# Designing a minibinder for a Roseobacter NIPSNAP protein

The target is a NIPSNAP family containing protein from Roseobacter.

Target sequence: MITCTVRYEIDPAKLDAFERYARFWLYKIPAMGGTHHGYHMPHEGPNDIAYCHFSFPSLAAYEDYRARMWEDAECLAAYAFATETQCIRRYDRSFTRPVLDGKTPAELGLM

Starting binder: QPDEELLEIFREFAEVLKKLMKKLKKKLKRNGGGDGDDEQLRELLKALREVYKEFVKRMKEYAKEDRKDHDRDERRRRREQ

Predicted starting complex, target first:
């Protein structure tokens, strides 16, 4: 299992637009074979930094998701929404291996 | 996964798509046509129209599935009474 972490630099005047964008991906990532771990909006600290985390079974599965995303009308609508609202100024992606590897602590015998 | 919150997000996406298509149509009118930027703008506008049509179709299908689930739940409750 591979986890993608996205760090977003957002326009703080457009937090509502970004939250709607985030709610879409909370729905869509599971619909496309991923697992979404959530979005984290700014609260204390920088007023313009958000994070999300989601996983796919492998980097190959993630690459397949990215190809399907660019052919999907719902994903393209979300992209157009982010582009038109300009809610995202910049983002970075990184990939890590999660210790739980898609299991619960109970399934790993840690509870 | 049908709920009112997701449908409201989809409606907002559709409104933004319409706004973007209007902007591109305005640019095409101002430029008059016949240069390379106009051809790229026409291709982008065509692609956005196809995305919009398919997205509206998906919203209608999603709303129809939500209504079917609601009707099934109502019939189940009535039978249990």
């Amino acid at each position: 299992m591979i986890t993608c972490t996205v760090r977003y630099e957002i326009d703080p005047a457009k937090l509502d637009a970004f939250e709607r964008y985030a709610r879409f991906w909370l729905y869509k990532i599971p619909a496309m074979g991923g697992t979404h771990h959530g979005y984290h909006m700014p609260h204390e600290g920088p007023n313009d930094i958000a994070y999300c985390h989601f996983s796919f079974p492998s980097l190959a599965a993630y690459e397949d998701y990215r190809a399907r995303m660019w052919e999907d009308a719902e994903c393209l609508a979300a992209y157009a929404f982010a582009t038109e609202t300009q809610c995202i100024r910049r983002y970075d992606r990184s990939f890590t291996r999660p210790v739980l590897d898609g299991k619960t602590p109970a399934e790993l015998g840690l509870m | 996964q049908p709920d009112e919150e997701l449908l409201e997000i989809f409606r907002e996406f559709a409104e933004v798509l319409k706004k973007l298509m209007k902007k591109l149509k305005k640019k095409l009118k101002r430029n008059g046509g016949g240069d390379g930027d106009d051809e790229q703008l026409r291709e982008l506008l065509k692609a956005l129209r196809e995305v919009y049509k398919e997205f509206v179709k998906r919203m209608k299908e999603y709303a129809k599935e939500d209504r079917k689930d609601h009707d099934r739940d109502e019939r189940r409750r009535r039978r249990e009474q």

All structures here are computer models, and every effect on binding is predicted from them rather than measured.

## The two binder helices

The first candidate changes the binder's phenylalanine 13 to leucine and phenylalanine 55 to tyrosine. Phe13, on helix 1, sits against the target's Phe24, Ala77, Ala78 and Phe81, while Phe55, on helix 2, meets target Glu74 and Ala77. Compared with the reference (the best design so far, here the starting one), the pair is predicted to be strongly deleterious. No reliable bound structure emerges. Leucine may underfill a hydrophobic hollow, though the tyrosine could also be responsible.

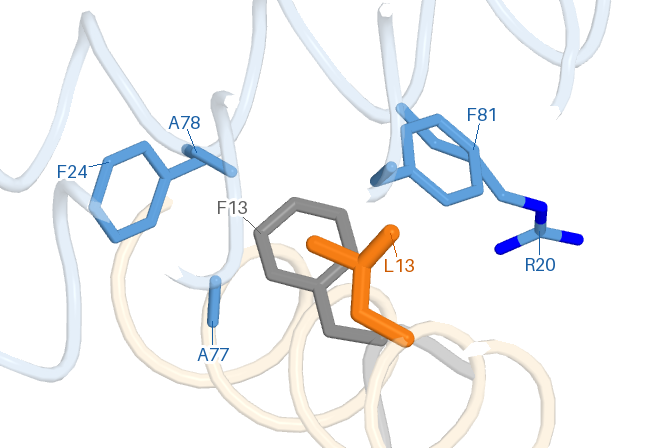
Phenylalanine 13 to leucine, overlaid on the reference pose near target Phe24, Ala77 and Phe81, with the old side chain gray, the new one orange and target residues blue. Dashes in these pictures mark polar contacts in a single prediction; the text counts only contacts that most of the models share.

## The start of helix 1

Next come glutamine 1 to valine and glutamate 5 to glycine. The binder's Gln1 has no lasting contact, and Glu5 forms a salt bridge with target Arg23. The predicted effect is neutral, so the reference stays. Val1 only grazes Arg23 and Gly5 makes no consistent contact, suggesting that this peripheral bridge is dispensable.

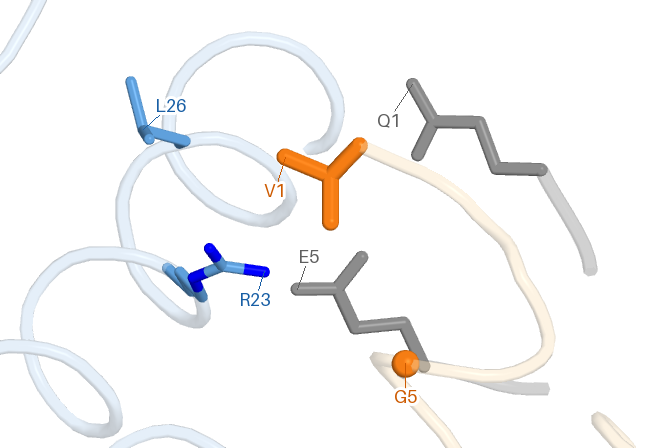
Glutamine 1 to valine and glutamate 5 to glycine near target Arg23 and Leu26, with the old binder overlaid on the new pose.

Another candidate takes glutamate 5 to methionine and leucine 6 to phenylalanine, altering the partners of target Arg23 and Tyr27, respectively. It is predicted to be strongly deleterious, and the model cannot place the binder with confidence. Since the Arg23 bridge seemed expendable, a ring crowding Tyr27 is the likelier problem.

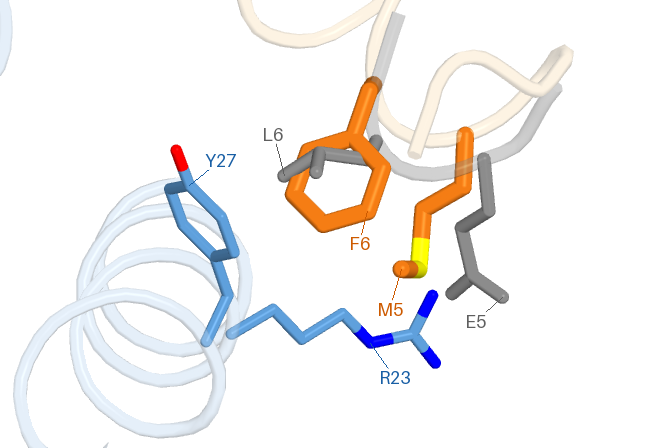
Leucine 6 to phenylalanine and glutamate 5 to methionine, beside target Arg23 and Tyr27.

## Around target Arg20, Phe24 and Ala77

The binder's Glu12 lies against target Arg20 and Phe81 and pairs with the arginine's charge, while Leu20 just brushes target Ala80 and Glu84. Changing glutamate 12 to leucine and leucine 20 to tyrosine is predicted to be deleterious. Leu12 keeps the packing but cannot form the salt bridge, a plausible cost. Tyr20 rests on Glu84, and the binder's Leu17 loses target Ala77.

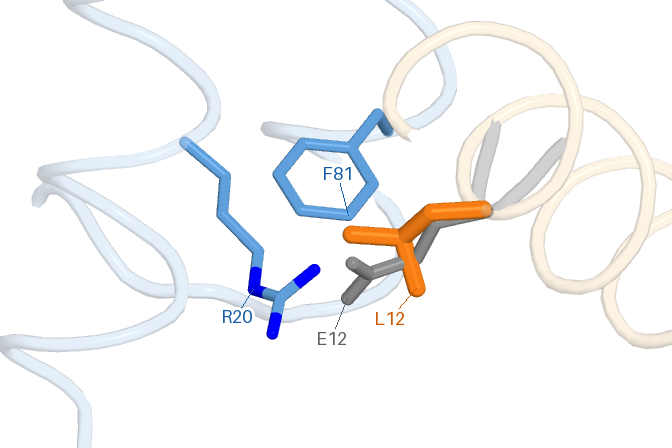
Glutamate 12 to leucine, with target Arg20 and Phe81.

Lysine 19 to alanine removes a faint contact with target Glu84, and phenylalanine 55 to arginine replaces the ring on target Glu74 and Ala77. Together they are predicted to be strongly deleterious, leaving no dependable pose. Although arginine could in principle pair with Glu74, a long, charged side chain may sit poorly against Ala77.

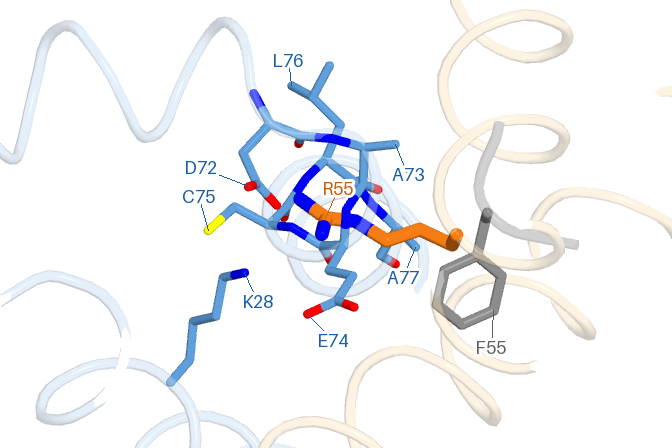
Phenylalanine 55 to arginine, overlaid on the reference pose near target Ala73, Glu74 and Ala77.

The next candidate combines glutamate 12 to aspartate with phenylalanine 55 to aspartate, at the target's Arg20/Phe81 and Glu74/Ala77 patches. The prediction is deleterious. Asp12 keeps the salt bridge but loses the packing, and Asp55 hardly reaches Ala77. Shorter side chains probably cover too little surface, and an acid near Glu74 may add repulsion.

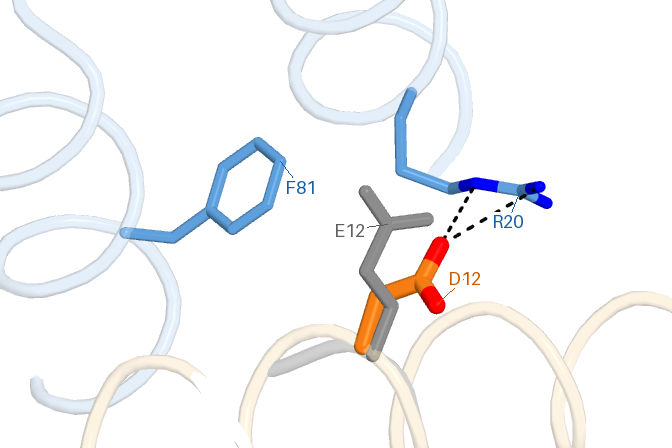
Glutamate 12 to aspartate, next to target Arg20 and Phe81.

The binder's Leu6 leans on target Tyr27, and Phe10 on both Phe24 and Tyr27. Mutating leucine 6 to phenylalanine and phenylalanine 10 to serine is predicted to be strongly deleterious. The binder finds no convincing placement, perhaps because a small, polar serine leaves the target's rings uncovered. Phe6, however, is already suspect.

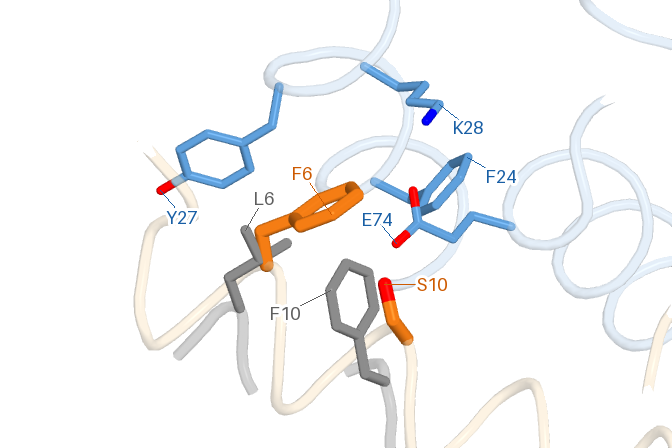
Leucine 6 to phenylalanine and phenylalanine 10 to serine, facing target Phe24 and Tyr27.

Glutamate 12 to phenylalanine and glutamate 54 to phenylalanine swap two binder acids for rings, the first at target Arg20 and Phe81, the second at target Ala73. This candidate is predicted to be strongly deleterious, and its pose is uncertain. Lost charge pairing with Arg20 and added bulk are both possible causes.

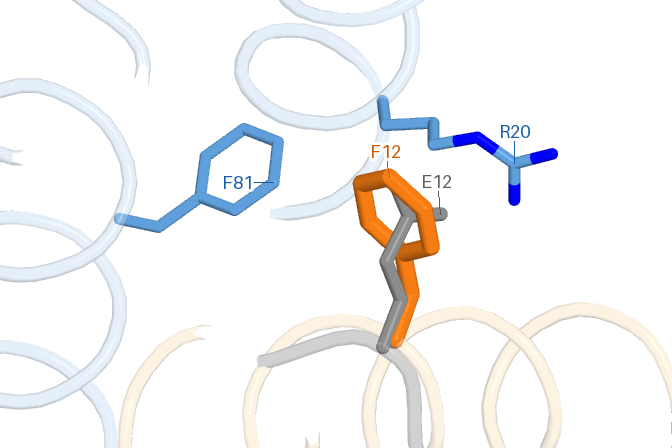
Glutamate 12 to phenylalanine, alongside target Arg20 and Phe81.

Isoleucine 9 to tyrosine enlarges a side chain resting on target Arg23, while phenylalanine 55 to leucine trims the one on target Glu74 and Ala77. The combination is predicted to be strongly deleterious, with no trustworthy complex. Leucine preserves hydrophobic character, so the bulky tyrosine seems the more disruptive change.

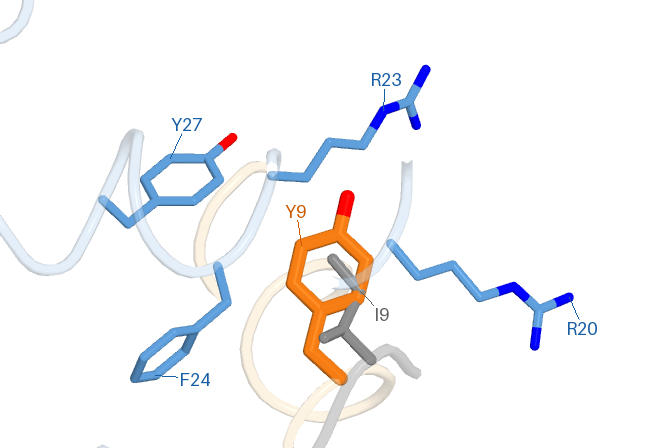
Isoleucine 9 to tyrosine, among target Arg20, Arg23, Phe24 and Tyr27.

Phenylalanine 10 to tyrosine adds a hydroxyl to the ring against target Phe24 and Tyr27, and glutamate 12 to phenylalanine replaces the partner of target Arg20 and Phe81. These mutations are predicted to be strongly deleterious. Both Phe12 candidates now lack a reliable pose, so little can be concluded about Tyr10.

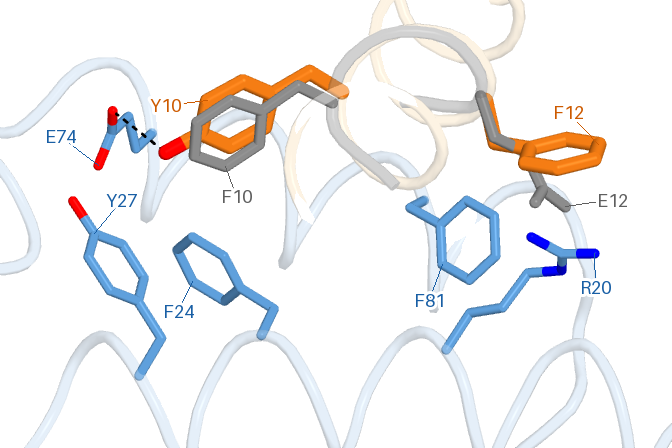
Phenylalanine 10 to tyrosine and glutamate 12 to phenylalanine, near target Arg20, Phe24, Tyr27 and Phe81.

Phenylalanine 10 to serine returns, this time with glutamate 54 to aspartate. The original residues touch the target's Phe24/Tyr27 pair and Ala73, respectively. A strongly deleterious effect is predicted, again without a settled complex. Ser10 has given this result with two different partners, suggesting that the position needs a hydrophobic side chain.

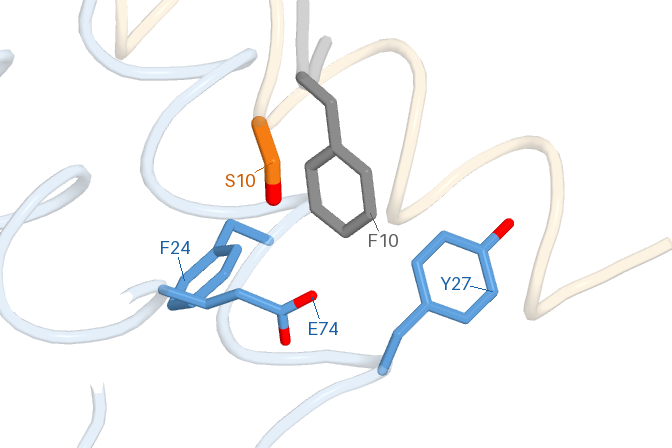
Phenylalanine 10 to serine, with target Phe24, Tyr27 and Glu74.

Phenylalanine 10 to leucine and glutamate 12 to aspartate shrink the residues on target Phe24/Tyr27 and Arg20/Phe81. The candidate is predicted to be deleterious. Leu10 holds Phe24 but lets go of Tyr27, and Asp12 again keeps only its salt bridge. The recurring loss of packing at position 12 may explain the result.

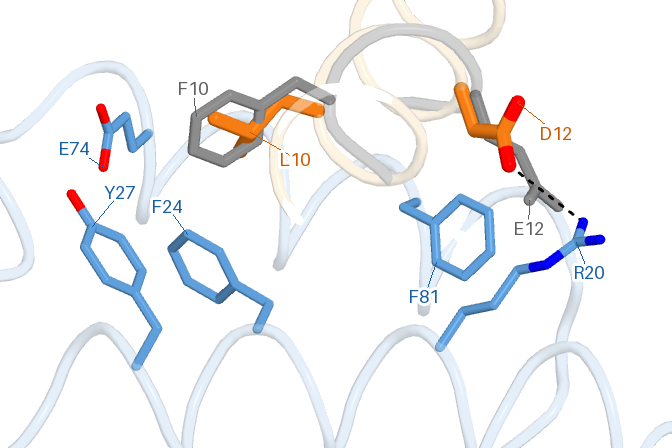
Phenylalanine 10 to leucine and glutamate 12 to aspartate, opposite target Arg20, Phe24, Tyr27 and Phe81.

Glutamate 12 to tyrosine is paired with lysine 23 to arginine. The binder's Glu12 and Lys23 each combine packing with a salt bridge, to target Arg20 and Glu84 respectively. Here the predicted effect is deleterious. Tyr12 lies against Arg20 and hydrogen-bonds to it, but gives up the charge pair and Phe81. The binder's new Arg23 bridges to Glu84 without the packing. Glutamate seems to suit position 12 by supplying both reach and charge.

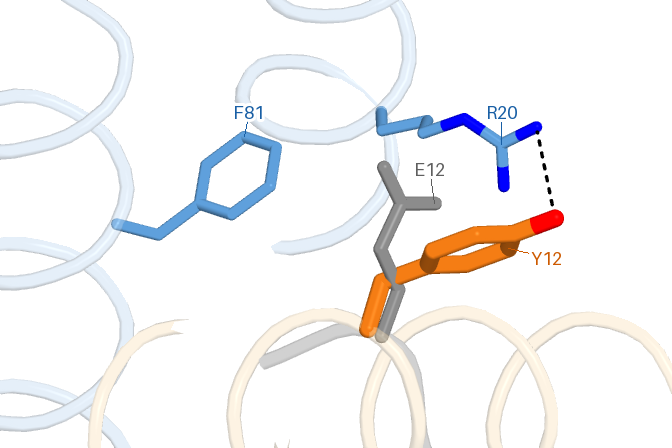
Glutamate 12 to tyrosine, beside target Arg20 and Phe81.

Leucine 6 to isoleucine reshapes the contact with target Tyr27, and phenylalanine 13 to tyrosine alters the ring among target Phe24, Ala77, Ala78 and Phe81. Though conservative, the pair is predicted to be deleterious. Both residues keep their partners, so the contacts offer no explanation. Burying a hydroxyl in a nonpolar hollow is one possible cost.

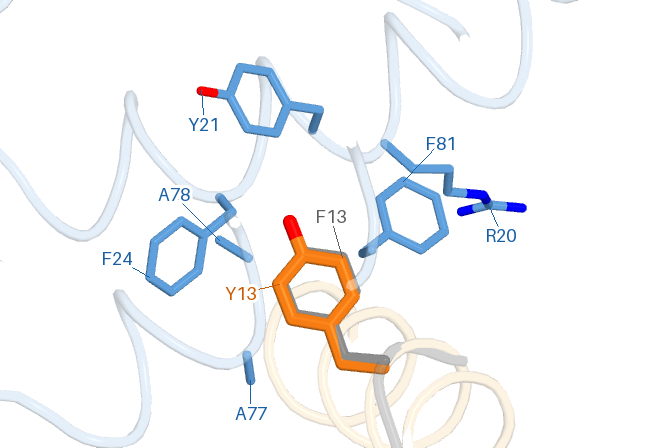
Phenylalanine 13 to tyrosine, surrounded by target Phe24, Ala77, Ala78 and Phe81.

## Along the target helix from Ala73 to Glu84

The following candidate changes leucine 20 to isoleucine and arginine 58 to asparagine. The binder's Leu20 only skims target Ala80 and Glu84, while Arg58 bridges to target Glu74 but also lies near the positively charged target Lys28. The mutations are predicted to be beneficial, and both enter the reference. Ile20 settles on Ala80, Asn58 rests on Glu74, and the binder's Lys19 gains a salt bridge to Glu84. Closer packing and relief of the repulsion from Lys28 may both contribute.

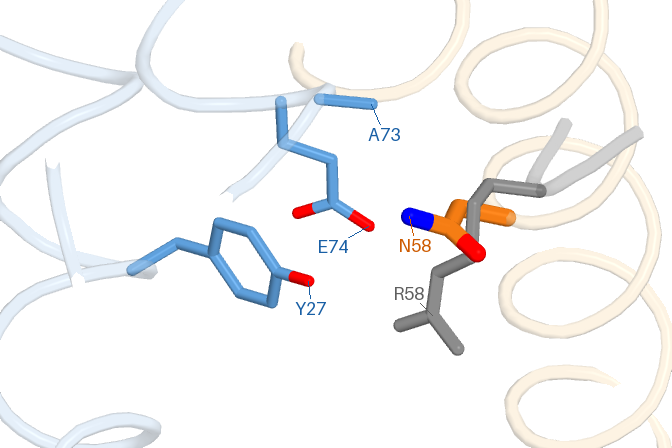
Arginine 58 to asparagine, near target Tyr27, Ala73 and Glu74.

On this new reference come phenylalanine 10 to leucine, at target Phe24 and Tyr27, and valine 16 to alanine, at target Phe81 and Glu84. This pair is predicted to be beneficial and is carried forward. Leu10 keeps only Phe24, but the binder's Pro2 now meets Tyr27 and Leu6 reaches Phe24. Ala16 and Leu17 both add target Ala80, although the Lys19 bridge is lost. Smaller side chains may let helix 1 sit closer. The result also points to Asp12 as the trouble in the earlier Leu10 candidate.

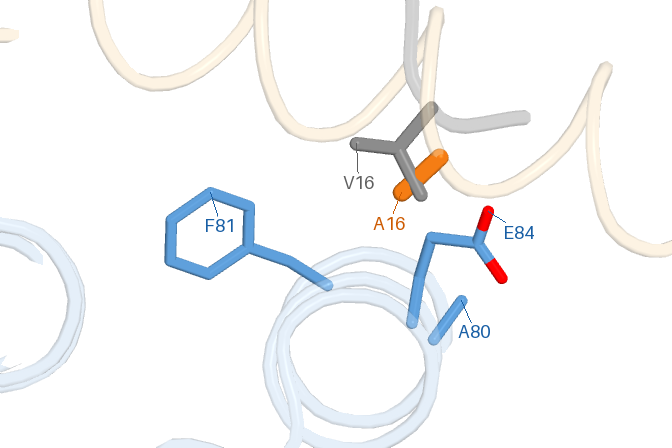
Valine 16 to alanine, with target Ala80, Phe81 and Glu84.

Next are alanine 16 to serine and phenylalanine 55 to leucine. The binder's Ala16 touches target Ala80, Phe81 and Glu84, and Phe55 now covers target Ala73, Glu74 and Ala77. The prediction is beneficial, making this the reference. Ser16 hydrogen-bonds to Glu84, whose salt bridge shifts from the binder's Lys23 to Lys19. Leu55 retains Glu74 and Ala77, while Glu12 slips off Phe81. The hydrogen bond is a plausible gain, though neither mutation is tested alone. Leucine's acceptance here casts further suspicion on its earlier partner, Tyr9.

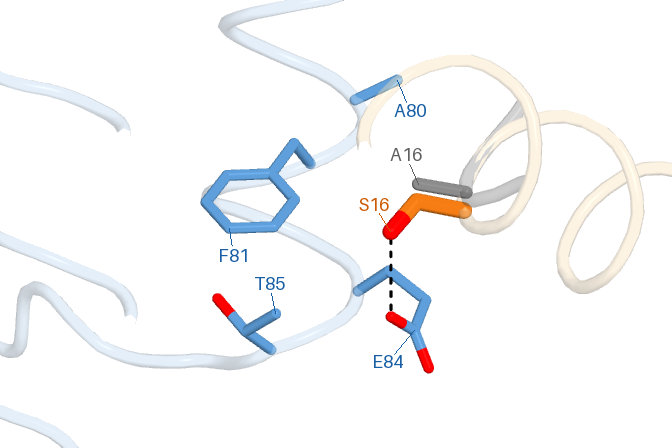
Alanine 16 to serine, next to target Ala80, Phe81, Glu84 and Thr85.

Phenylalanine 13 to valine shrinks the residue between target Phe24, Ala77, Ala78 and Phe81, and leucine 17 to tyrosine enlarges its neighbor on target Ala77 and Ala80. The change is predicted to be strongly deleterious, yielding no credible pose. Valine probably leaves a cavity, while tyrosine may be too large against the alanines.

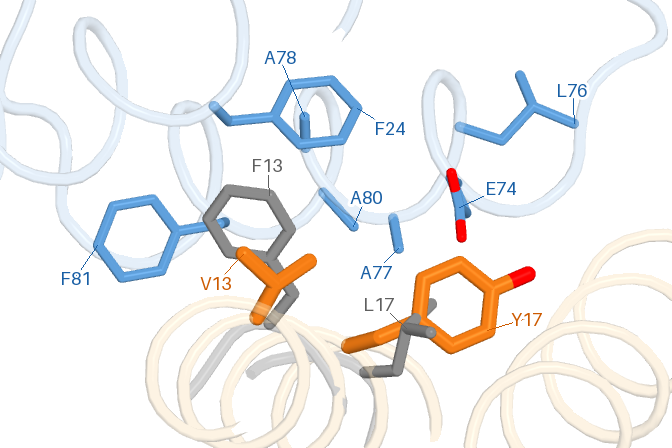
Phenylalanine 13 to valine and leucine 17 to tyrosine, by target Phe24, Ala77, Ala80 and Phe81.

Glutamate 8 to serine changes a binder residue with no consistent contact, and valine 51 to threonine changes one touching target Ala73 and Leu76. The candidate is predicted to be neutral and is not kept. Ser8 hydrogen-bonds to target Arg20, but Thr51 loses Leu76 and the start of helix 1 sheds some packing. Polar gains may simply offset hydrophobic losses.

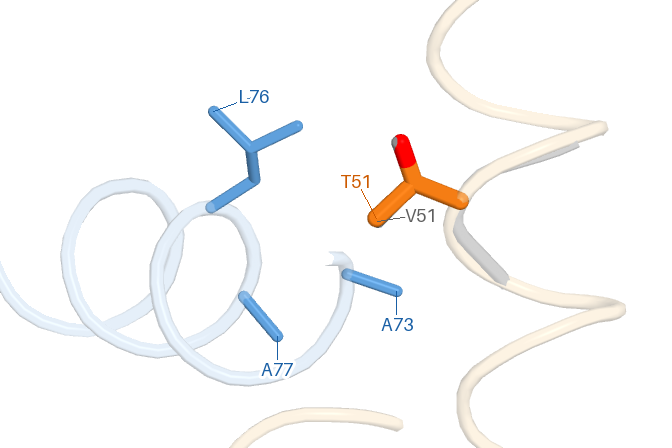
Valine 51 to threonine, near target Ala73, Leu76 and Ala77.

## What the target wants from a binder

The best design carries Leu10, Ser16, Ile20, Leu55 and Asn58. Its interface is modelled with confidence, and it is predicted to bind far better than the starting design.

Final binder: QPDEELLEILREFAESLKKIMKKLKKKLKRNGGGDGDDEQLRELLKALREVYKELVKNMKEYAKEDRKDHDRDERRRRREQ

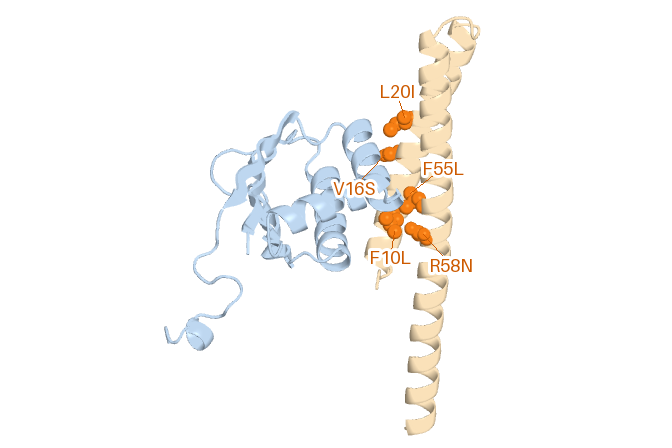
The final complex, with the target pale blue, the binder pale orange and side chains that differ from the start as orange spheres.

Because the mutations come in pairs, preferences at single positions are inferences. The predictions favor a hydrophobic center, with binder Phe13 among target Phe24, Ala77, Ala78 and Phe81. Around it they favor medium-sized aliphatic residues: Leu6, Ile9 and Leu10 toward target Arg23, Phe24 and Tyr27, and Leu17, Ile20, Val51 and Leu55 along the target's alanine-rich helix.

At the edges, they favor binder Glu12 against target Arg20, a small Ser16 and a positive Lys19 at target Glu84, and an uncharged Asn58, which joins the binder's Tyr62 in hydrogen-bonding to target Glu74. They argue against replacing Glu12 or Phe13, putting serine at binder position 10 or a charge at 55, and adding aromatic bulk at 6, 9 or 17.